# Mutating a nanobody against a Pseudomonas HEPN domain protein

The target was a HEPN domain-containing protein from Pseudomonas, possibly a single domain of it, and the binder was a 123-residue nanobody. All structures and binding effects described here were predicted by computer, not measured in a laboratory.

Target sequence: MLLRTRSAIDECELHLNDSGAWNTEVESYLTQYILVILCADVQQTVYKLLDARISDSKSKDLGLKSFAYSMGVRCLRSFVKSELSKFLALFGDDVRESFNARLDDRVVTTYNNAVSKRHDVAHNSGVTTTFRELSDIYLSAVTILQAMDASLNRVGAGE

Starting nanobody, numbered sequentially along the chain: QVQLVESGGGLVQAGGSLRLSCTASGRYFEALNMAWFRQAPGKERDRVSAISAAGKDTWYHDSVKGRFTISRDNAKNTVYLQMNSLKPEDTAVYYCAASFELSARRESDYDYWGQGTQVTVSS

Predicted complex (target, then binder):
Amino acid sequence: MLLRTRSAIDECELHLNDSGAWNTEVESYLTQYILVILCADVQQTVYKLLDARISDSKSKDLGLKSFAYSMGVRCLRSFVKSELSKFLALFGDDVRESFNARLDDRVVTTYNNAVSKRHDVAHNSGVTTTFRELSDIYLSAVTILQAMDASLNRVGAGE
Amino acid sequence: QVQLVESGGGLVQAGGSLRLSCTASGRYFEALNMAWFRQAPGKERDRVSAISAAGKDTWYHDSVKGRFTISRDNAKNTVYLQMNSLKPEDTAVYYCAASFELSARRESDYDYWGQGTQVTVSS
Repeated sequence: MLLRTRSAIDECELHLNDSGAWNTEVESYLTQYILVILCADVQQTVYKLLDARISDSKSKDLGLKSFAYSMGVRCLRSFVKSELSKFLALFGDDVRESFNARLDDRVVTTYNNAVSKRHDVAHNSGVTTTFRELSDIYLSAVTILQAMDASLNRVGAGE
Repeated sequence: QVQLVESGGGLVQAGGSLRLSCTASGRYFEALNMAWFRQAPGKERDRVSAISAAGKDTWYHDSVKGRFTISRDNAKNTVYLQMNSLKPEDTAVYYCAASFELSARRESDYDYWGQGTQVTVSS
């Protein structure tokens, strides 16, 4: 889950160590790049979870499945936790409640701050996220997406 | 990237108990969904139990339900399998496995494996 993000963190950390570029503009640029990768990686994972859920339907109506997938993708304009929660409510209130119950406020805050940092770059504001925070950001994003997977499939570790 | 080491296997009489441990090295243990598999001689490797990364969701094969308990301690990067009321048919090599995917079910879904620990239950 989020393999591109995890690999980018590990590779860039090795580079920062080898080059001595910690606490430089290079660290800041690599951190911003990884946040862009994270946002793309989250989006693609959410689309995979949606596709898997639709594919698990016993319906044989391929047109309806294709429509449901296309509409789901169009509904997802933002990937902050509240928008994921609203989206999951389309599957039922019990799905949304299961998703929310699996998450704590610290995880949600860490995740939401990370997915919003792209605007800081676009507005030429200083990026406040440090490279050393990216592991916690990665873990928080995985927690959100695993909670989404569990709520959609009503399975934990095994079903 | 992730290395898994099992311990706690051994020889025990039927009705006895063992506790298996699996310690993970490397980063991101808190994001790993963990499972125990076992393989008896001449048989395929089967999933025995699993626990989600958060530790809130557990699964047990019907043959061990009520006798085995999976747990994890994220501070120690360790997952446990408490095995009670052991039977001769529980004799197998037990393997720890890990995946970042919550949907992992089959042997091929797990990317990281331990070397295994032998459990032998005598009559």

The starting design met the target with all three CDR loops. In CDR1, R27 formed salt bridges with target D10 and E13, while Y28 and A31 rested on helical surface. In CDR2, D57 paired with target R102, and W59 lay against the target's C-terminal tail. CDR3 reached target M1, R6, Q146, D149 and the tail.

Each mutant was compared with the parent sequence, meaning the best design up to that point. All mutations were in the nanobody.

## 1. Y28W

Y28, in CDR1, lay against target R6, Y138 and L139 and hydrogen-bonded to D10. With tryptophan there, the nanobody was predicted to bind more tightly, and this mutant became the parent sequence.

W28 kept R6, Y138 and the D10 hydrogen bond, left L139, and spread over I9, D10 and S135. The larger indole probably covered this helical patch more fully while still offering a hydrogen-bond donor. Nearby, binder N33 gained a hydrogen bond to target Q146 as binder A31 lost one.

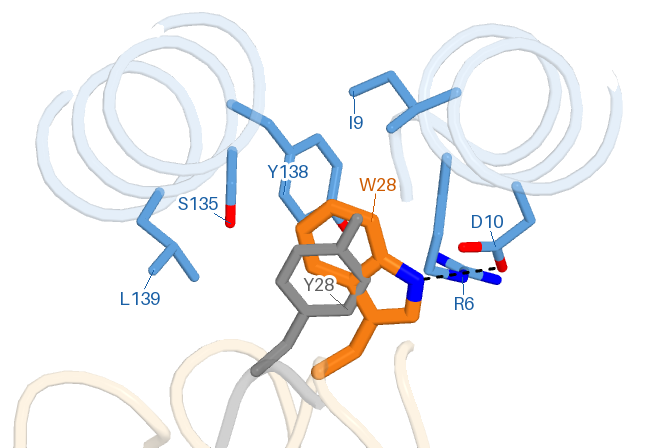
Y28W beside target R6, I9, D10, S135, Y138 and L139, with the old side chain gray, the new one orange and target residues blue. Dashes in these pictures mark polar contacts in a single prediction; only those that persist from model to model count as bonds in the text.

## 2. W59F and R105K

In the parent sequence, W59 of CDR2 only grazed target E159, and R105 of CDR3 sat near the like-charged target R154. Predicted affinity was about the same after both mutations, so neither was kept.

F59 made no lasting contact, while K105 formed a salt bridge with target E159. A charge pair at the end of a presumably mobile tail may have been worth little.

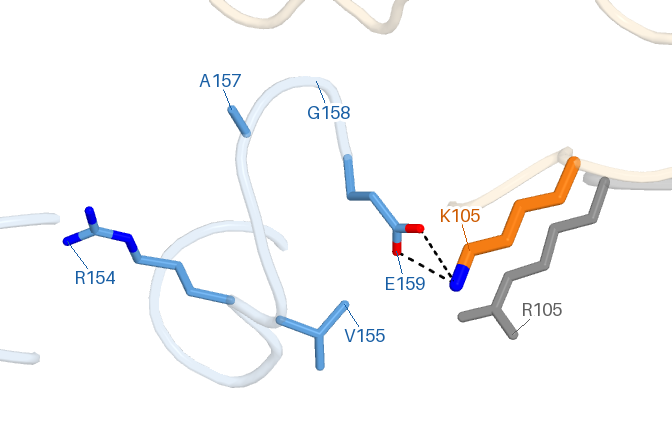
R105K near target R154 and the tail residues through E159.

## 3. W28F

W28 covered target R6, I9, D10, S135 and Y138, with a hydrogen bond to D10. Phenylalanine made a poorer predicted binder, and tryptophan stayed.

F28 touched much the same surface, plus target L139, but lost D10. A phenyl ring is smaller than an indole and has no donor for a carboxylate, which likely explained the loss.

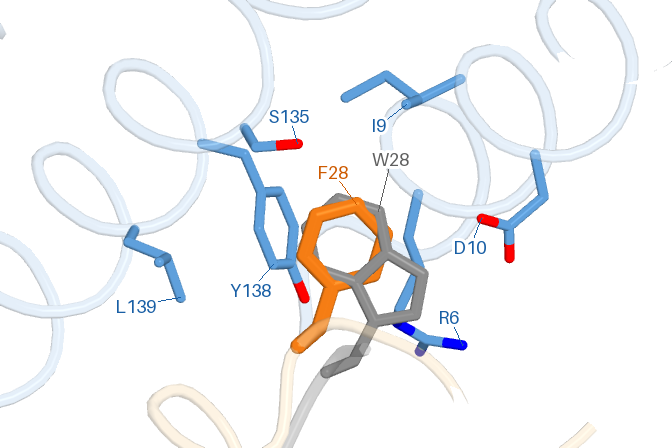
W28F among target R6, I9, D10, S135, Y138 and L139.

## 4. W28F and F100T

This mutant again replaced W28, the partner of target D10, and also changed F100 of CDR3, which leaned on target R6. It was predicted to bind far more weakly and was discarded.

F28 again lacked the D10 hydrogen bond. T100 left R6, instead touching target L3 and hydrogen-bonding to the M1 backbone. Because the drop exceeded that of W28F alone, F100T probably added a cost, perhaps by removing an aromatic face from beside the arginine.

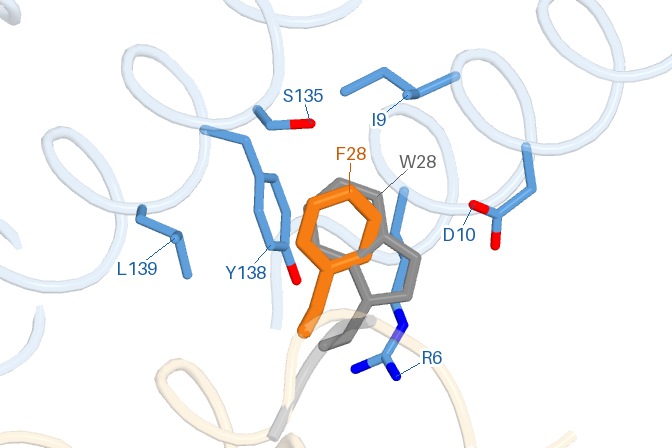
W28F, one of this mutant's two mutations, with target R6, I9, D10, S135, Y138 and L139.

## 5. S52T and K56F

Both positions were in CDR2, where S52 had no persistent contact and K56 brushed target R102. Predicted affinity was higher, and the double mutant became the parent sequence.

T52 lightly touched target Q146, and F56 settled against R102. Exchanging a positive charge near an arginine for a ring that could lie along it was a plausible source of the gain, although neither mutation was tested alone.

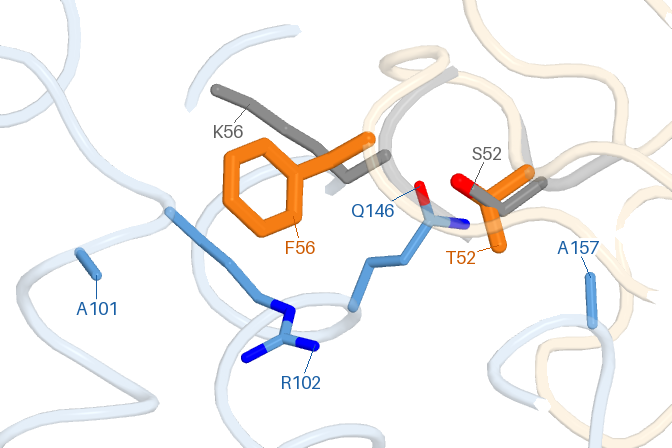
K56F and S52T with target A101, R102, Q146 and A157.

## 6. A53S and E101R

A53, in CDR2, made glancing contact with target V142 and Q146. E101, in CDR3, hydrogen-bonded to the backbone of target M1. The pair of mutations left predicted binding essentially unchanged and was not carried forward.

S53 gained a hydrogen bond to Q146, but the backbone of binder A54 lost its own, and R101 found no stable partner. These gains and losses may have cancelled.

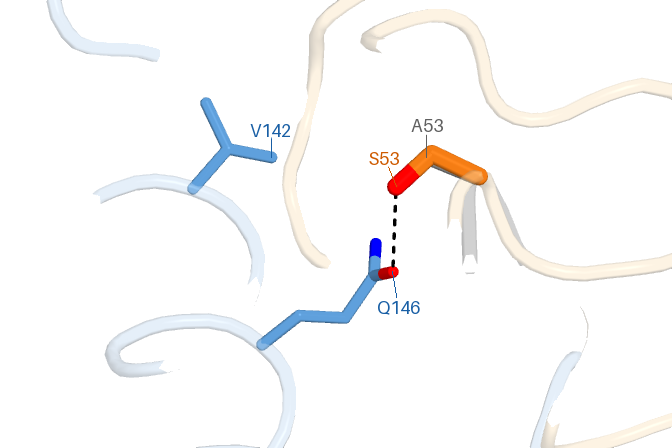
A53S next to target V142 and Q146.

## 7. E30R, A54T and A104P

E30 of CDR1 rested on target L139, the backbone of A54 in CDR2 hydrogen-bonded to target Q146, and A104 of CDR3 had no regular contact. The triple mutant was a better predicted binder and took over as the parent sequence.

R30 still lay on L139, T54 met target T143, and P104 stayed clear of the target. Binder F56 also reached target A101. Arginine may have suited the nearby acidic target D136 better than glutamate did, and proline may have stiffened CDR3, but the individual contributions could not be separated.

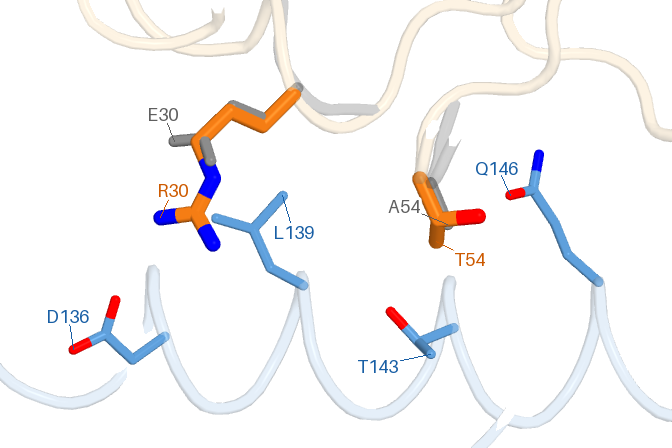
A54T and E30R with target D136, L139, T143 and Q146.

## 8. W28M

W28 still spanned the patch from target R6 to Y138 and hydrogen-bonded to D10. Methionine gave a far lower predicted affinity and was rejected.

M28 retained R6, I9 and Y138 but lost D10 and S135. A flexible hydrophobic chain apparently could not stand in for a broad, rigid ring carrying a donor.

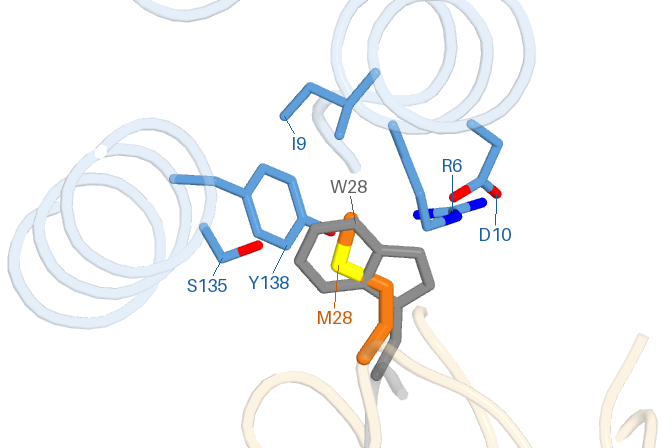
W28M against target R6, I9, D10, S135 and Y138.

## 9. L102P

Binder L102, in CDR3, nestled among target L49, L145, Q146 and D149. With proline, the nanobody was predicted to bind about as tightly as before, and leucine was retained.

P102 touched only target M1 and D149, while binder F100 gained a backbone hydrogen bond with M1. The contacts did not clearly explain why losing so much hydrophobic packing cost so little.

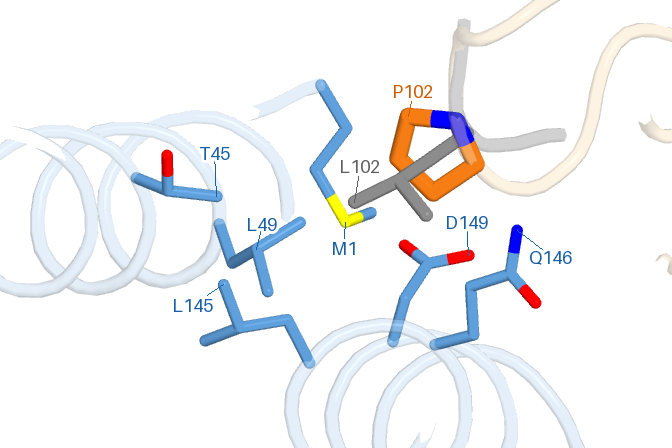
L102P with target M1, T45, L49, L145, Q146 and D149.

## 10. R27K

R27, in CDR1, formed salt bridges with target D10 and E13. Lysine made no appreciable difference to predicted affinity, and the parent sequence stood.

K27 preserved both salt bridges, though binder S103 lost a hydrogen bond to target D149. The acidic pair seemed to accept either long, positive side chain.

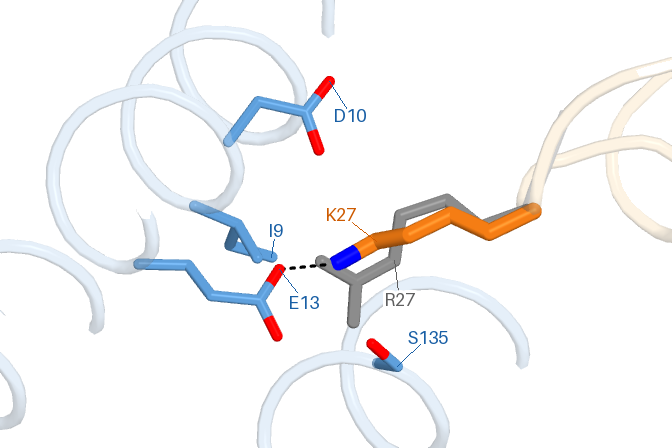
R27K near target I9, D10, E13 and S135.

## 11. R27F

The same arginine, paired with target D10 and E13, was next changed to phenylalanine. This mutant was predicted to bind more weakly and was set aside.

F27 touched target S135 and left both acids without their salt bridges. A new bridge between binder R30 and target D136 evidently did not compensate. Taken with R27K, this suggested that positive charge was what mattered at position 27.

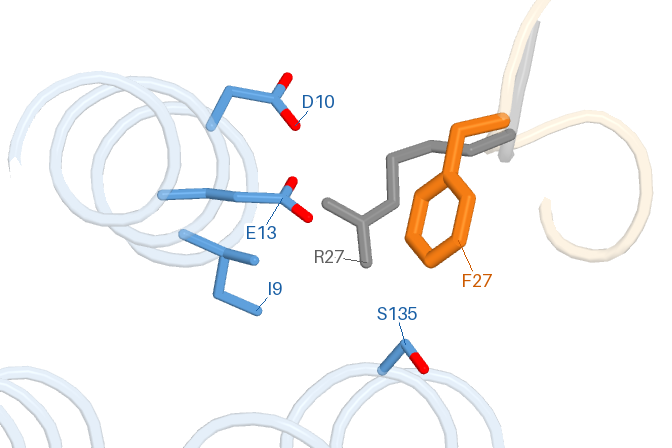
R27F near target I9, D10, E13 and S135.

## 12. R30F, F56G and E101S

R30 lay on target L139, F56 covered target A101 and R102, and binder E101 skimmed target M1 and K48. The result was a much poorer predicted binder, and none of the mutations was kept.

F30 touched target S135 and L139, while binder W28 lost S135. Neither G56 nor S101 held a contact. Stripping the ring from position 56 was one likely cost, but the disturbance in CDR1 could also have contributed.

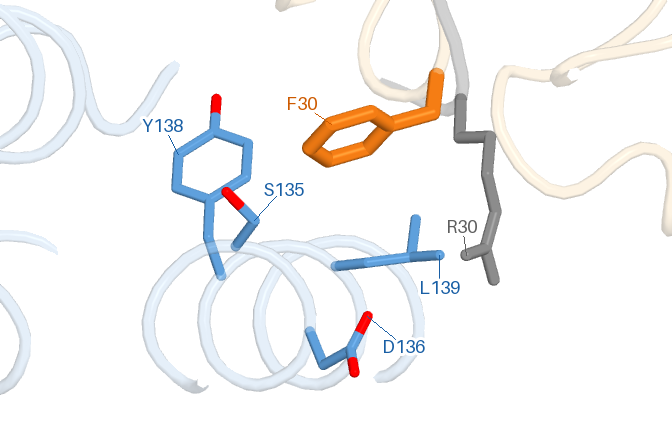
R30F with target S135, D136, Y138 and L139.

## 13. A53M, F56G and F100T

A53 sat at the edge of target Q146, F56 rested on target A101 and R102, and F100 lay against target R6. Predicted affinity was far lower, leaving the parent sequence in place.

M53 added packing with target V142 and Q146, but G56 lost its partners, and T100 again traded R6 for M1 and L3. Removing two rings from beside target arginines probably outweighed anything methionine supplied.

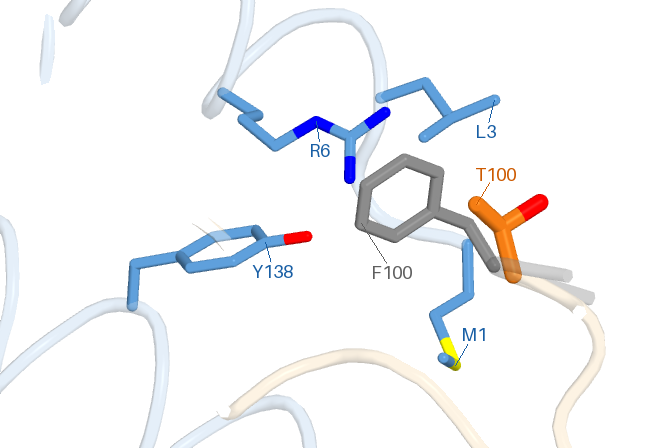
F100T with target M1, L3, R6 and Y138.

## 14. W28L, A53H and F56K

W28 occupied its patch around target D10, A53 made slight contact with target Q146, and F56 lay over target A101 and R102. The mutant was predicted to bind much more weakly and was dropped.

L28 kept only R6 and Y138, and K56 scarcely reached R102. H53 fitted against target V142, T143 and Q146, hydrogen-bonding to the last two, yet did not rescue the design. The shrunken contact at position 28 and the return of a positive charge near R102 were the likely liabilities.

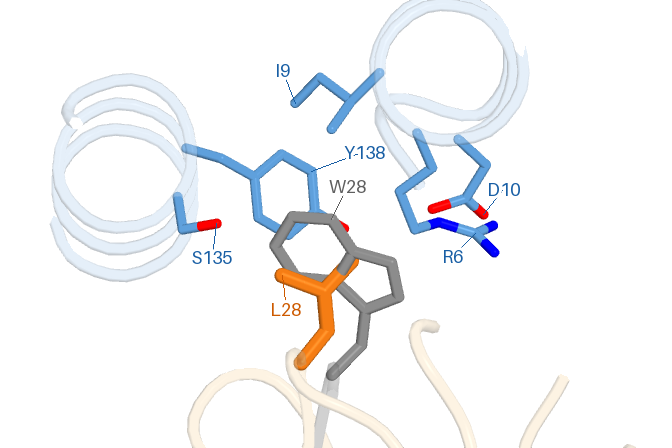
W28L against target R6, I9, D10, S135 and Y138.

## 15. N33T, F56L and R105H

N33 of CDR1 hydrogen-bonded to target Q146, F56 contacted target A101 and R102, and R105 grazed target V155 and E159. This was neither a better nor a poorer predicted binder, so it was not adopted.

T33 kept the Q146 hydrogen bond, L56 still lay against R102, and H105 touched target A157. The main interactions survived, suggesting that a bulky nonpolar residue could serve at position 56 without being aromatic.

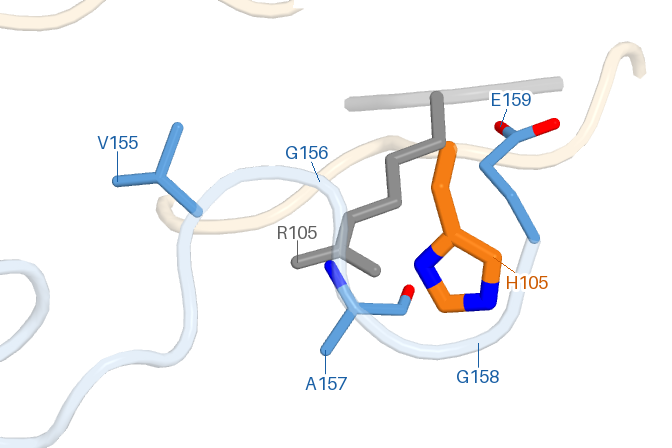
R105H beside the target tail from V155 to E159.

## 16. L102F

Binder L102 contacted target L49, L145, Q146 and D149. Predicted affinity stayed roughly level with phenylalanine, and the parent sequence was kept.

F102 held all those contacts and added target M1 and T45. Since proline had also been neutral, this site appeared to tolerate nonpolar side chains of quite different sizes without rewarding extra contact.

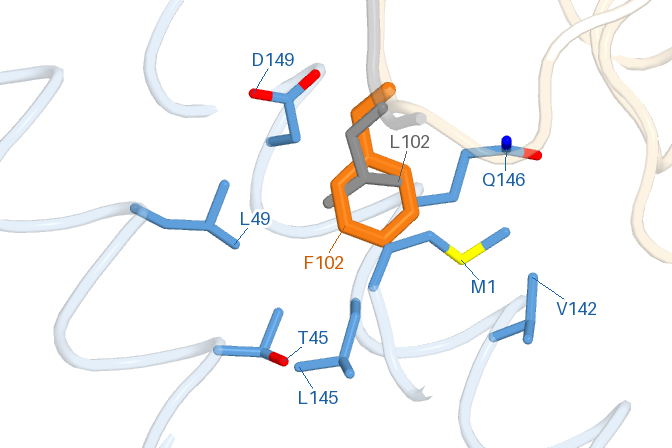
L102F with target M1, T45, L49, V142, L145, Q146 and D149.

## The final design and what the target favors

The best design was mutant 7, which carried Y28W, E30R, S52T, A54T, K56F and A104P. It was predicted to bind far more tightly than the starting nanobody, and its interface was modelled with confidence.

Final sequence: QVQLVESGGGLVQAGGSLRLSCTASGRWFRALNMAWFRQAPGKERDRVSAITATGFDTWYHDSVKGRFTISRDNAKNTVYLQMNSLKPEDTAVYYCAASFELSPRRESDYDYWGQGTQVTVSS

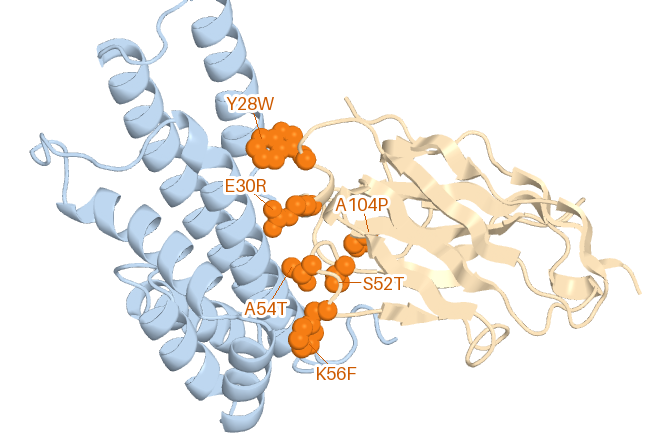
The final complex, with the target pale blue, the binder pale orange and side chains that differ from the start as orange spheres.

The predictions most clearly favored tryptophan at binder position 28, covering target R6, I9, S135 and Y138 while hydrogen-bonding to D10. Next to it, position 27 needed a positive charge, arginine or lysine, for target D10 and E13.

Evidence from combined mutations favored a bulky nonpolar residue at binder position 56, against target R102, and phenylalanine at position 100, against target R6. Binder D57 paired with target R102 but was never varied. R30, T52, T54 and P104 were beneficial only as members of their groups, so far as was tested. Binder position 102 was permissive, and added contacts with target Q146 or the tail brought no clear gain on their own evidence.

The changes to avoid, according to the predictions, were smaller side chains at position 28, loss of the positive charge at 27, and probably glycine or lysine at 56 and threonine at 100.